The target is a histidine phosphatase family protein from Propionibacteriaceae.

Target sequence: MILHLLRHGQSVWNVEERVQGQTHHVPLTGTGVRQAEEARDRLAGLPLAAILSSDQVRARQTADVVAAAHALQVRETVLLREQGLGSLEGKHYGELEEEAPPEGVHVSEVRWGGGESLSDVAARLRILVAGLRAEFADSDQVLLVSHGDTLRVLVAILDGGGHRDVDWVTYITWPNGHVETRALDAGEPGRAGRSEGTAEPAH

Starting binder sequence: KEKTDGIKALEKKVREKFKDDPEAKEDLLEVIDMKVEADSIEEYREFYDKYQEVKDKYKDNPKVKKMFSLFFINLYHLPNI

Predicted starting complex, target first:
Amino acid sequence: MILHLLRHGQSVWNVEERVQGQTHHVPLTGTGVRQAEEARDRLAGLPLAAILSSDQVRARQTADVVAAAHALQVRETVLLREQGLGSLEGKHYGELEEEAPPEGVHVSEVRWGGGESLSDVAARLRILVAGLRAEFADSDQVLLVSHGDTLRVLVAILDGGGHRDVDWVTYITWPNGHVETRALDAGEPGRAGRSEGTAEPAH
Amino acid sequence: KEKTDGIKALEKKVREKFKDDPEAKEDLLEVIDMKVEADSIEEYREFYDKYQEVKDKYKDNPKVKKMFSLFFINLYHLPNI
């Protein structure tokens, strides 16, 4: 299948330089809406089988703008949420204090603010990918609307790596409303002699 | 290029906490300057290479290692989140 990965448009807290993480209610700016409209136009005419979005308002608003060009309802999932940043959420970036990482812990495995590590994000994204393989065929195209750090980890997974394999150079220039496209093979049937022809996806 | 408030705050912390270690201070400020000035994929790669070089140079310095938590958050997340 083909996955289209859309980073939400500019939010109010992108402009204010506040840590967002899993903060739920922060909306798009007027610029963020225009970025979503540009993504809508780029994705128009694609034969999308589904639109999945983070339930966080900035992602859902972006997904709703794109969905207006398709005959699809937006499906929310918590698996597409941004990296949780715990006690850092809502702080202005200028107010952050340095934290000592736990001894012997890789930077991508630190739970900043008591939130999620990038390893935690990768774990829930592997659940998402398994679900996509189970539901969709090789001919399907699916739109995923999510957040910067989550989508960077997802691309690393889709490229055959993990949370330590994020390409921070390429993705440092990833603007709000950016679209990435990746192939994902449909799930392999069980190797233990199960019948493959007896079940249809629930969608 | 204009510096964000997060970048200005990060620079201020480096100058204050490393006032007695001018080599570490200069190395850390250079990393920040390279991120701020980067305007192409190649320049972002040079920034990343410098970031890793400084991180390795000071791998046994607890004060620099602690500062890298703010570098990771501010240099990779700030303008791109």

All structures and outcomes here come from prediction rather than measurement.

The first step, Ile81Gln, strengthens the predicted interaction with the target. At the binder's C-terminus, isoleucine offers only a backbone hydrogen bond to target Arg7. Glutamine keeps that bond and adds one to target Asn14, while its side chain bonds to the target backbone at Gln20 and Gly21 and rests against Glu82. An amide seems well suited to these polar surroundings. This variant becomes the parent, the best design so far and the base for further mutations.

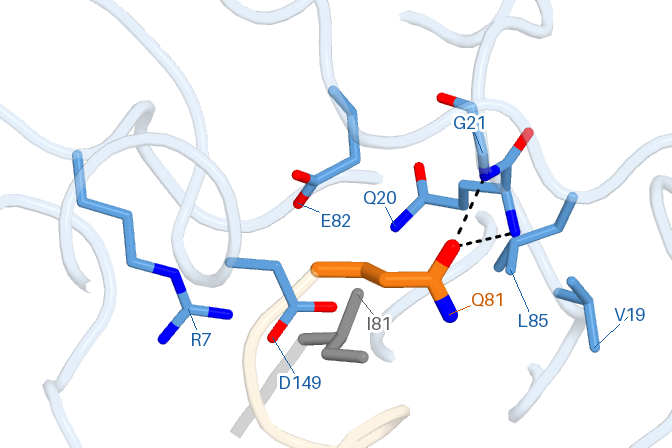
Ile81Gln, with the old side chain gray, the new one orange, and target residues including Arg7, Gln20, Gly21 and Glu82 blue. Each close-up shows one of several predicted models, with close polar atoms joined by dashes; the discussion ignores those that don't recur across predictions.

With Met67Glu, the binder is predicted to bind less readily than the parent. Methionine, in binder helix 4, only grazes target Glu98. Glutamate puts a second negative charge there, so repulsion is the likely cost. The parent stays.

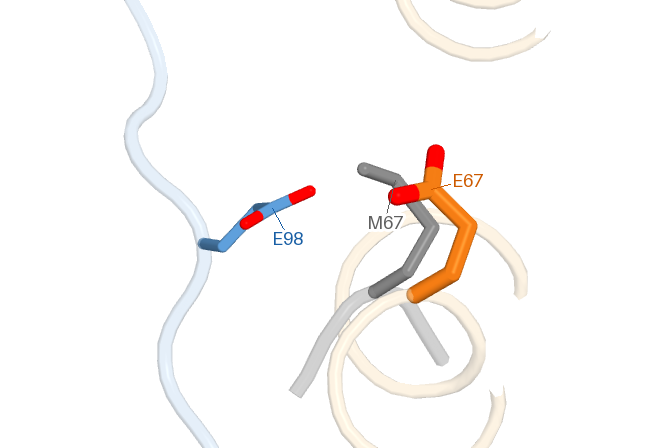
Met67Glu beside target Glu98.

Lys66Arg roughly matches the parent in the predictions. Lysine, also in helix 4, lies along target Glu98, Glu99 and Ala100. Arginine loses the Glu99 contact but remains long and positive, which may be enough beside this acidic loop. Lysine is retained.

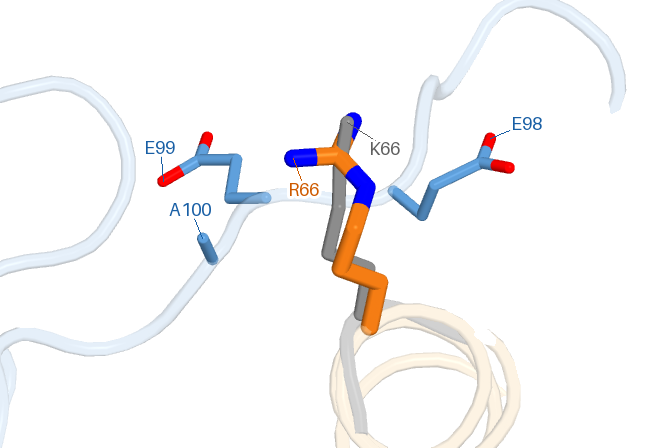
Lys66Arg with target Glu98, Glu99 and Ala100.

Gln81Val undermines the modelled interaction. Valine merely brushes target Asn14 and Asn176, and all of glutamine's hydrogen bonds disappear. Like isoleucine, it has no polar side-chain group, which supports the idea that this site rewards hydrogen bonding. Gln81 stays.

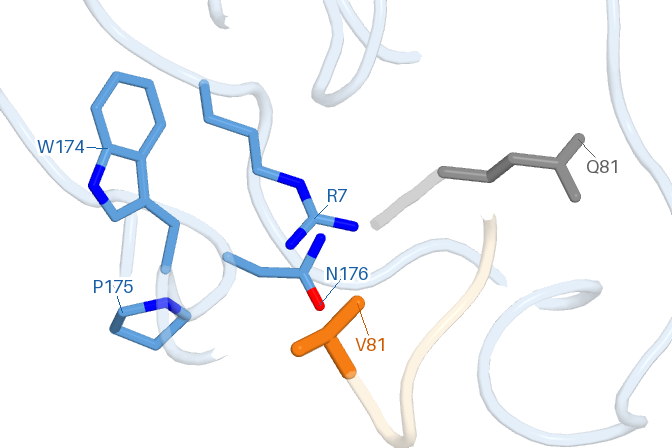
Gln81Val, with the old binder laid onto the new pose, near target Arg7, Trp174, Pro175 and Asn176.

The next step tries Lys66Phe, and predicted binding drops sharply. The binder can no longer be placed reliably, so there are no new contacts to interpret. Since arginine is tolerated, a rigid, uncharged ring is presumably a poor substitute for a flexible, positive side chain. The mutation is discarded.

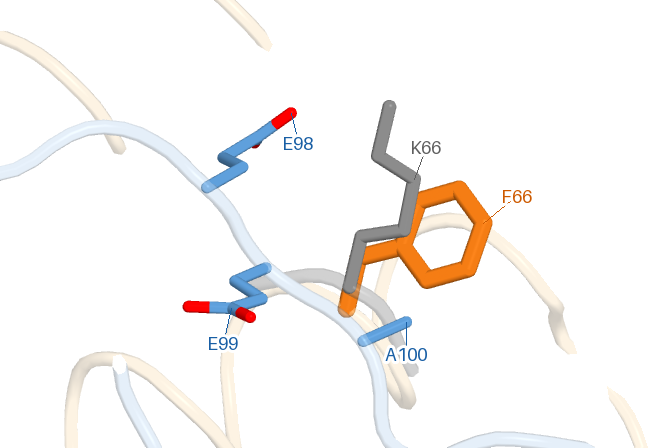
Lys66Phe with target Glu98, Glu99 and Ala100.

The thing to know about Phe72Trp is that it strengthens the predicted interaction. From helix 4, both rings contact target Val107, Trp112 and Trp168, but the larger indole probably fills this hydrophobic patch better. Elsewhere, binder His77 gains a contact with target Leu118, while binder Asn80 trades a hydrogen bond to target Arg152 for contact with Thr173. Trp72 joins Gln81 in the parent.

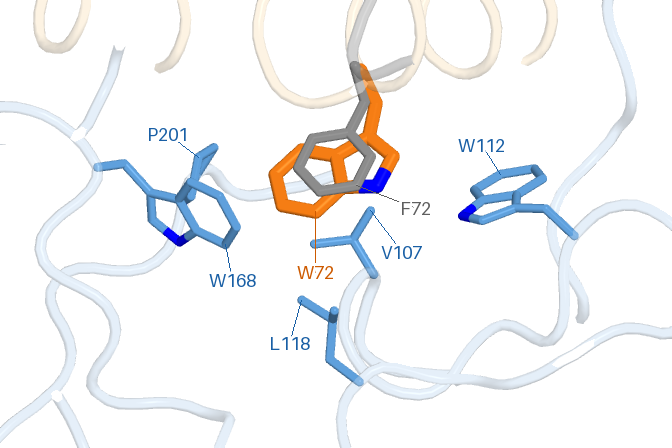
Phe72Trp among target Val107, Trp112, Leu118 and Trp168.

With His77Ile, the binder is expected to bind far more readily. Histidine, in helix 4, touches target Leu118, Asp149 and Trp168 and hydrogen-bonds to Asp149. Isoleucine simply rests against Asp149. A compact hydrophobic residue may fit more easily, but the contacts do not explain so large a gain. Ile77 is carried into the new parent.

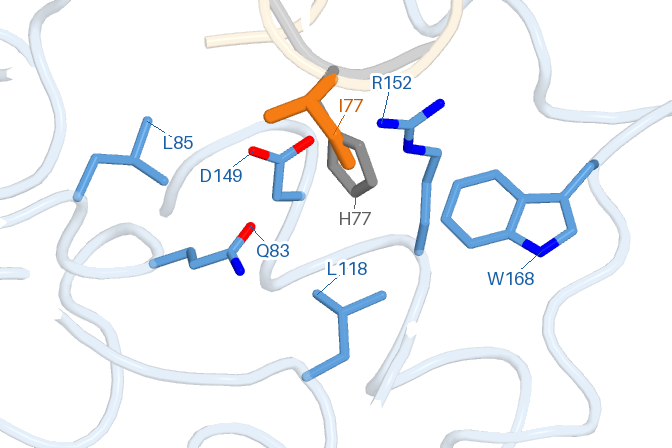
His77Ile with target Leu118, Asp149, Arg152 and Trp168.

Leu75Lys falls far short of the parent in the predictions. Leucine, in helix 4, has only a glancing contact with target Ile172, whereas lysine forms a salt bridge with target Asp149. However, neighbouring binder Tyr76 loses its backbone hydrogen bond to target Arg152 and its contacts with Trp168 and Ile172. The new charge pair apparently cannot repay that disruption, and Leu75 stays.

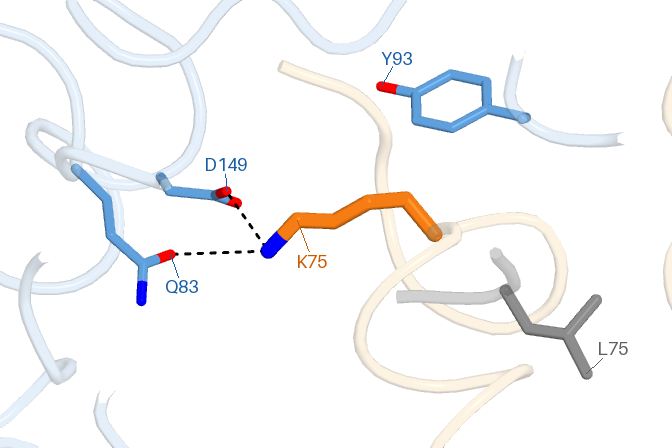
Leu75Lys near target Gln83, Tyr93 and Asp149.

Met67Leu leaves the modelled interaction essentially undisturbed. Leucine, like methionine, only skims target Glu98. Read alongside the glutamate variant, this suggests that avoiding negative charge matters more here than exact shape. The parent is unchanged.

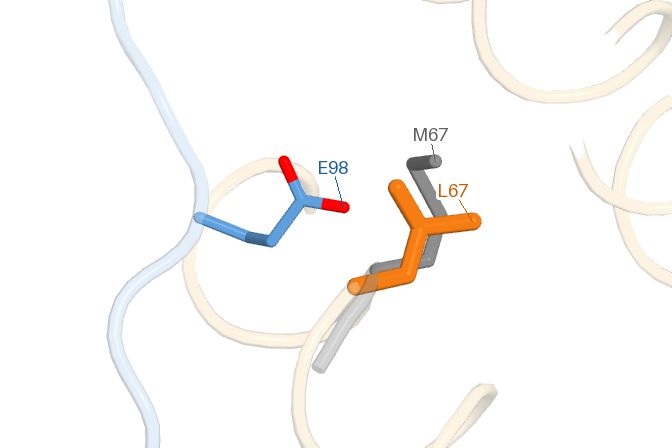
Met67Leu beside target Glu98.

On trying Leu78Phe, computed binding drops steeply. Leucine, at the end of helix 4, nestles against target Val19 and Tyr93, and its backbone hydrogen-bonds to Tyr93. Phenylalanine still touches Tyr93 but loses both that bond and Val19, perhaps because the ring is too bulky to sit the same way. Leu78 is kept.

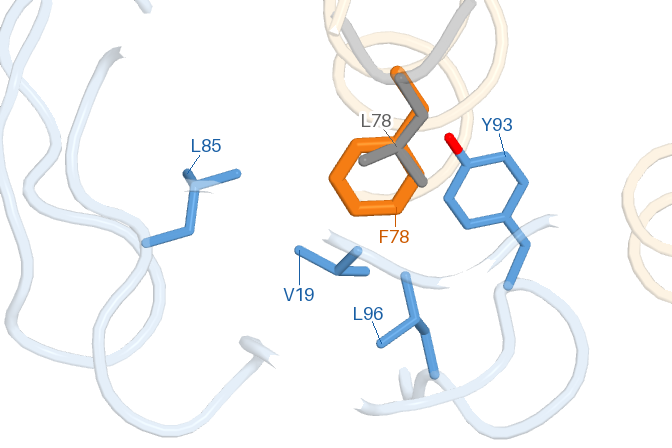
Leu78Phe among target Val19, Leu85, Tyr93 and Leu96.

Leu78Pro greatly weakens the predicted interaction. No dependable bound arrangement emerges to compare with leucine's. Proline lacks a backbone NH and restricts the chain's geometry, so it plausibly distorts the helix end that meets target Val19 and Tyr93. The parent stands.

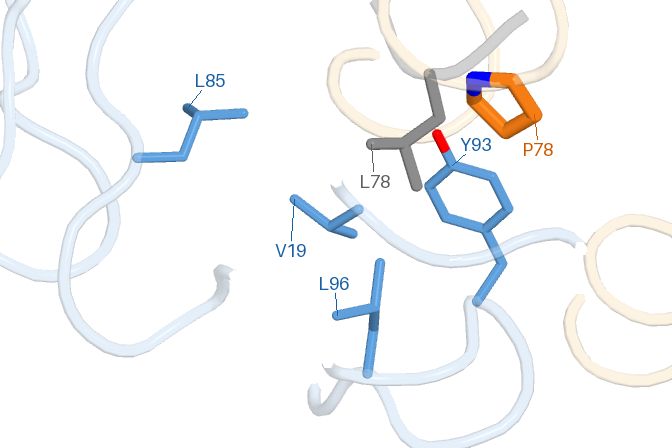
Leu78Pro with target Val19, Leu85, Tyr93 and Leu96.

Carrying Pro79Lys, the binder is predicted to bind much less readily. Proline, in the binder's terminal loop, hardly reaches target Arg7. Lysine gains a backbone hydrogen bond to it, but binder Gln81 loses contact with target Glu82, and binder Thr4 loses a hydrogen bond to target Glu17. Proline's value may lie in holding the tail in shape, and it is retained.

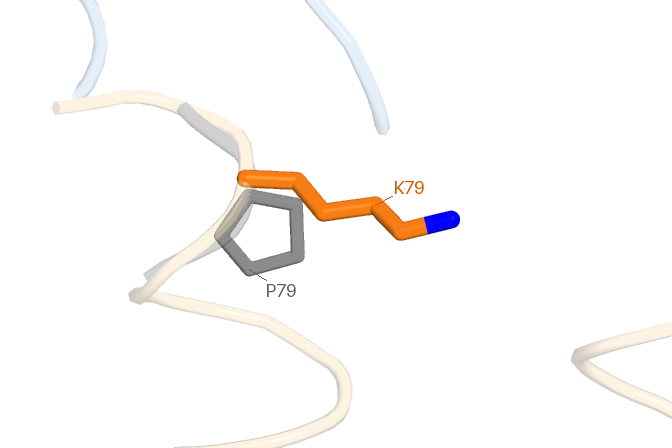
Pro79Lys, with no target residue close enough to be drawn.

Leu78Met underperforms the parent in the predictions. Methionine preserves leucine's contacts with target Val19 and Tyr93, including the backbone hydrogen bond, which may be why it costs less than phenylalanine or proline. Binder Gln81 does lose contact with target Glu82. Leucine's branched shape seems the best fit of the four, and it stays.

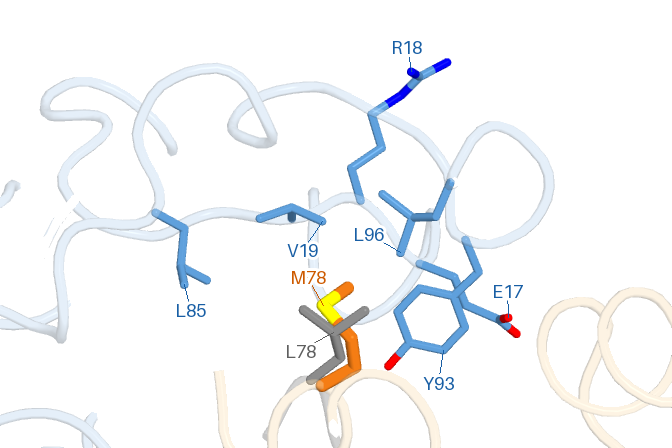
Leu78Met near target Val19, Leu85, Tyr93 and Leu96.

After Ile41Met, the modelled interaction is about as strong as before. In binder helix 3, methionine turns isoleucine's faint contacts with target Val169 and Thr170 into fuller ones. Extra packing at this spot appears to add little, and the mutation is not carried forward.

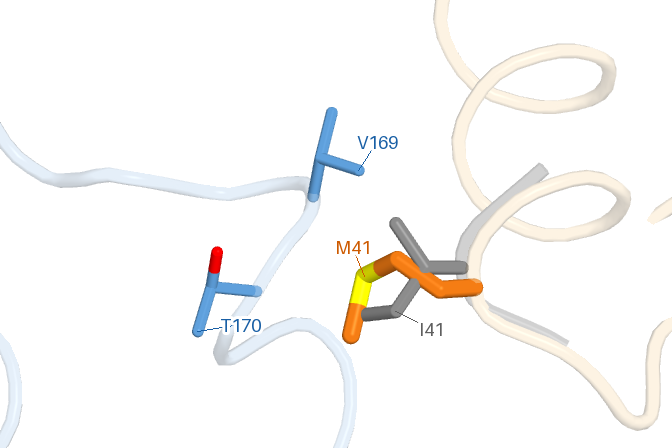
Ile41Met beside target Val169 and Thr170.

This step tries Leu70Lys, and predicted binding drops. Leucine, in helix 4, lies across target Leu96, Glu97 and Glu98. Lysine hydrogen-bonds to the Leu96 backbone but stays packed only against Glu98, and binder Lys17 loses its salt bridge to that glutamate. Even beside an acidic loop, nonpolar coverage seems worth more here than another positive charge. Leu70 remains.

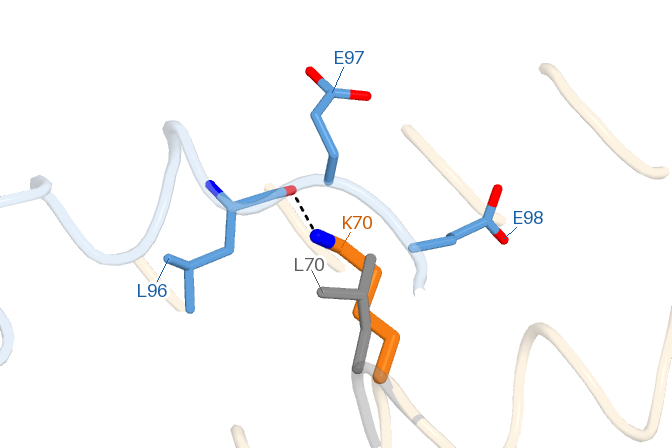
Leu70Lys with target Leu96, Glu97 and Glu98.

Ile77Trp severely weakens the predicted interaction. Where isoleucine touches only target Asp149, tryptophan hydrogen-bonds to target Gln83 and Asp149 and presses against Gln83, Leu85 and Trp112. Meanwhile, binder Tyr48, Ile73 and Tyr76 lose their respective links to target Trp168, Trp112 and Arg152. The large ring probably displaces its neighbours, consistent with isoleucine also outranking histidine. The parent is kept.

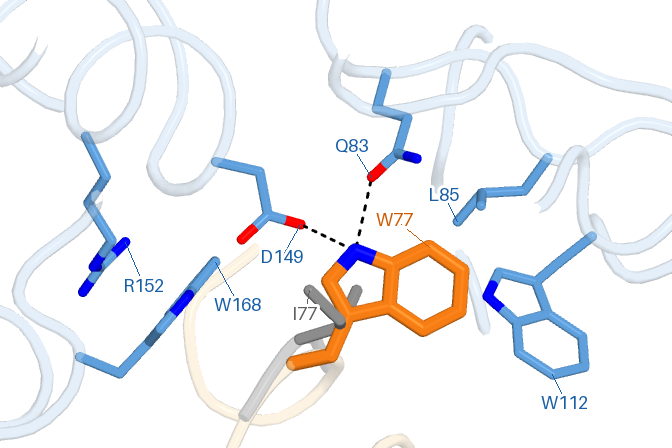
Ile77Trp among target Gln83, Leu85, Trp112 and Asp149.

The best design overall is Phe72Trp+His77Ile+Ile81Gln, which ranks far above the start and has a confidently predicted interface.

Its sequence is: KEKTDGIKALEKKVREKFKDDPEAKEDLLEVIDMKVEADSIEEYREFYDKYQEVKDKYKDNPKVKKMFSLFWINLYILPNQ

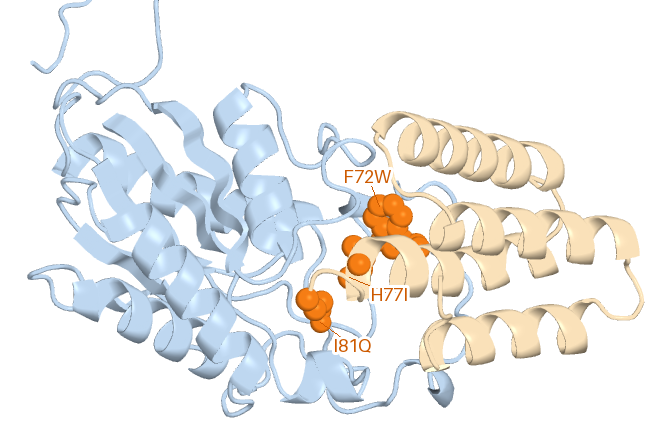
The whole final complex, with the target pale blue, the binder pale orange and the side chains of Phe72Trp+His77Ile+Ile81Gln as orange spheres.

Against this target, the predictions favor an interface carried by binder helix 4 and the tail after it. On the helix, they favor tryptophan at 72 for the patch of target Val107, Trp112 and Trp168, compact isoleucine at 77 beside target Asp149, and leucine at 78 against target Val19 and Tyr93. Along the target's acidic loop, they favor a long, positive side chain at binder position 66 and nonpolar leucine at 70. In the tail, they favor proline at 79 and a hydrogen-bonding glutamine at 81. Binder positions 41 and 67 tolerate the conservative hydrophobic swaps tried.

The binder changes to avoid, by the same predictions, are phenylalanine at 66, negative charge at 67, lysine at 70, 75 or 79, histidine or tryptophan at 77, phenylalanine, proline or methionine at 78, and branched nonpolar residues at 81. A new salt bridge or hydrogen bond is best judged together with the contacts that the rest of the binder gives up.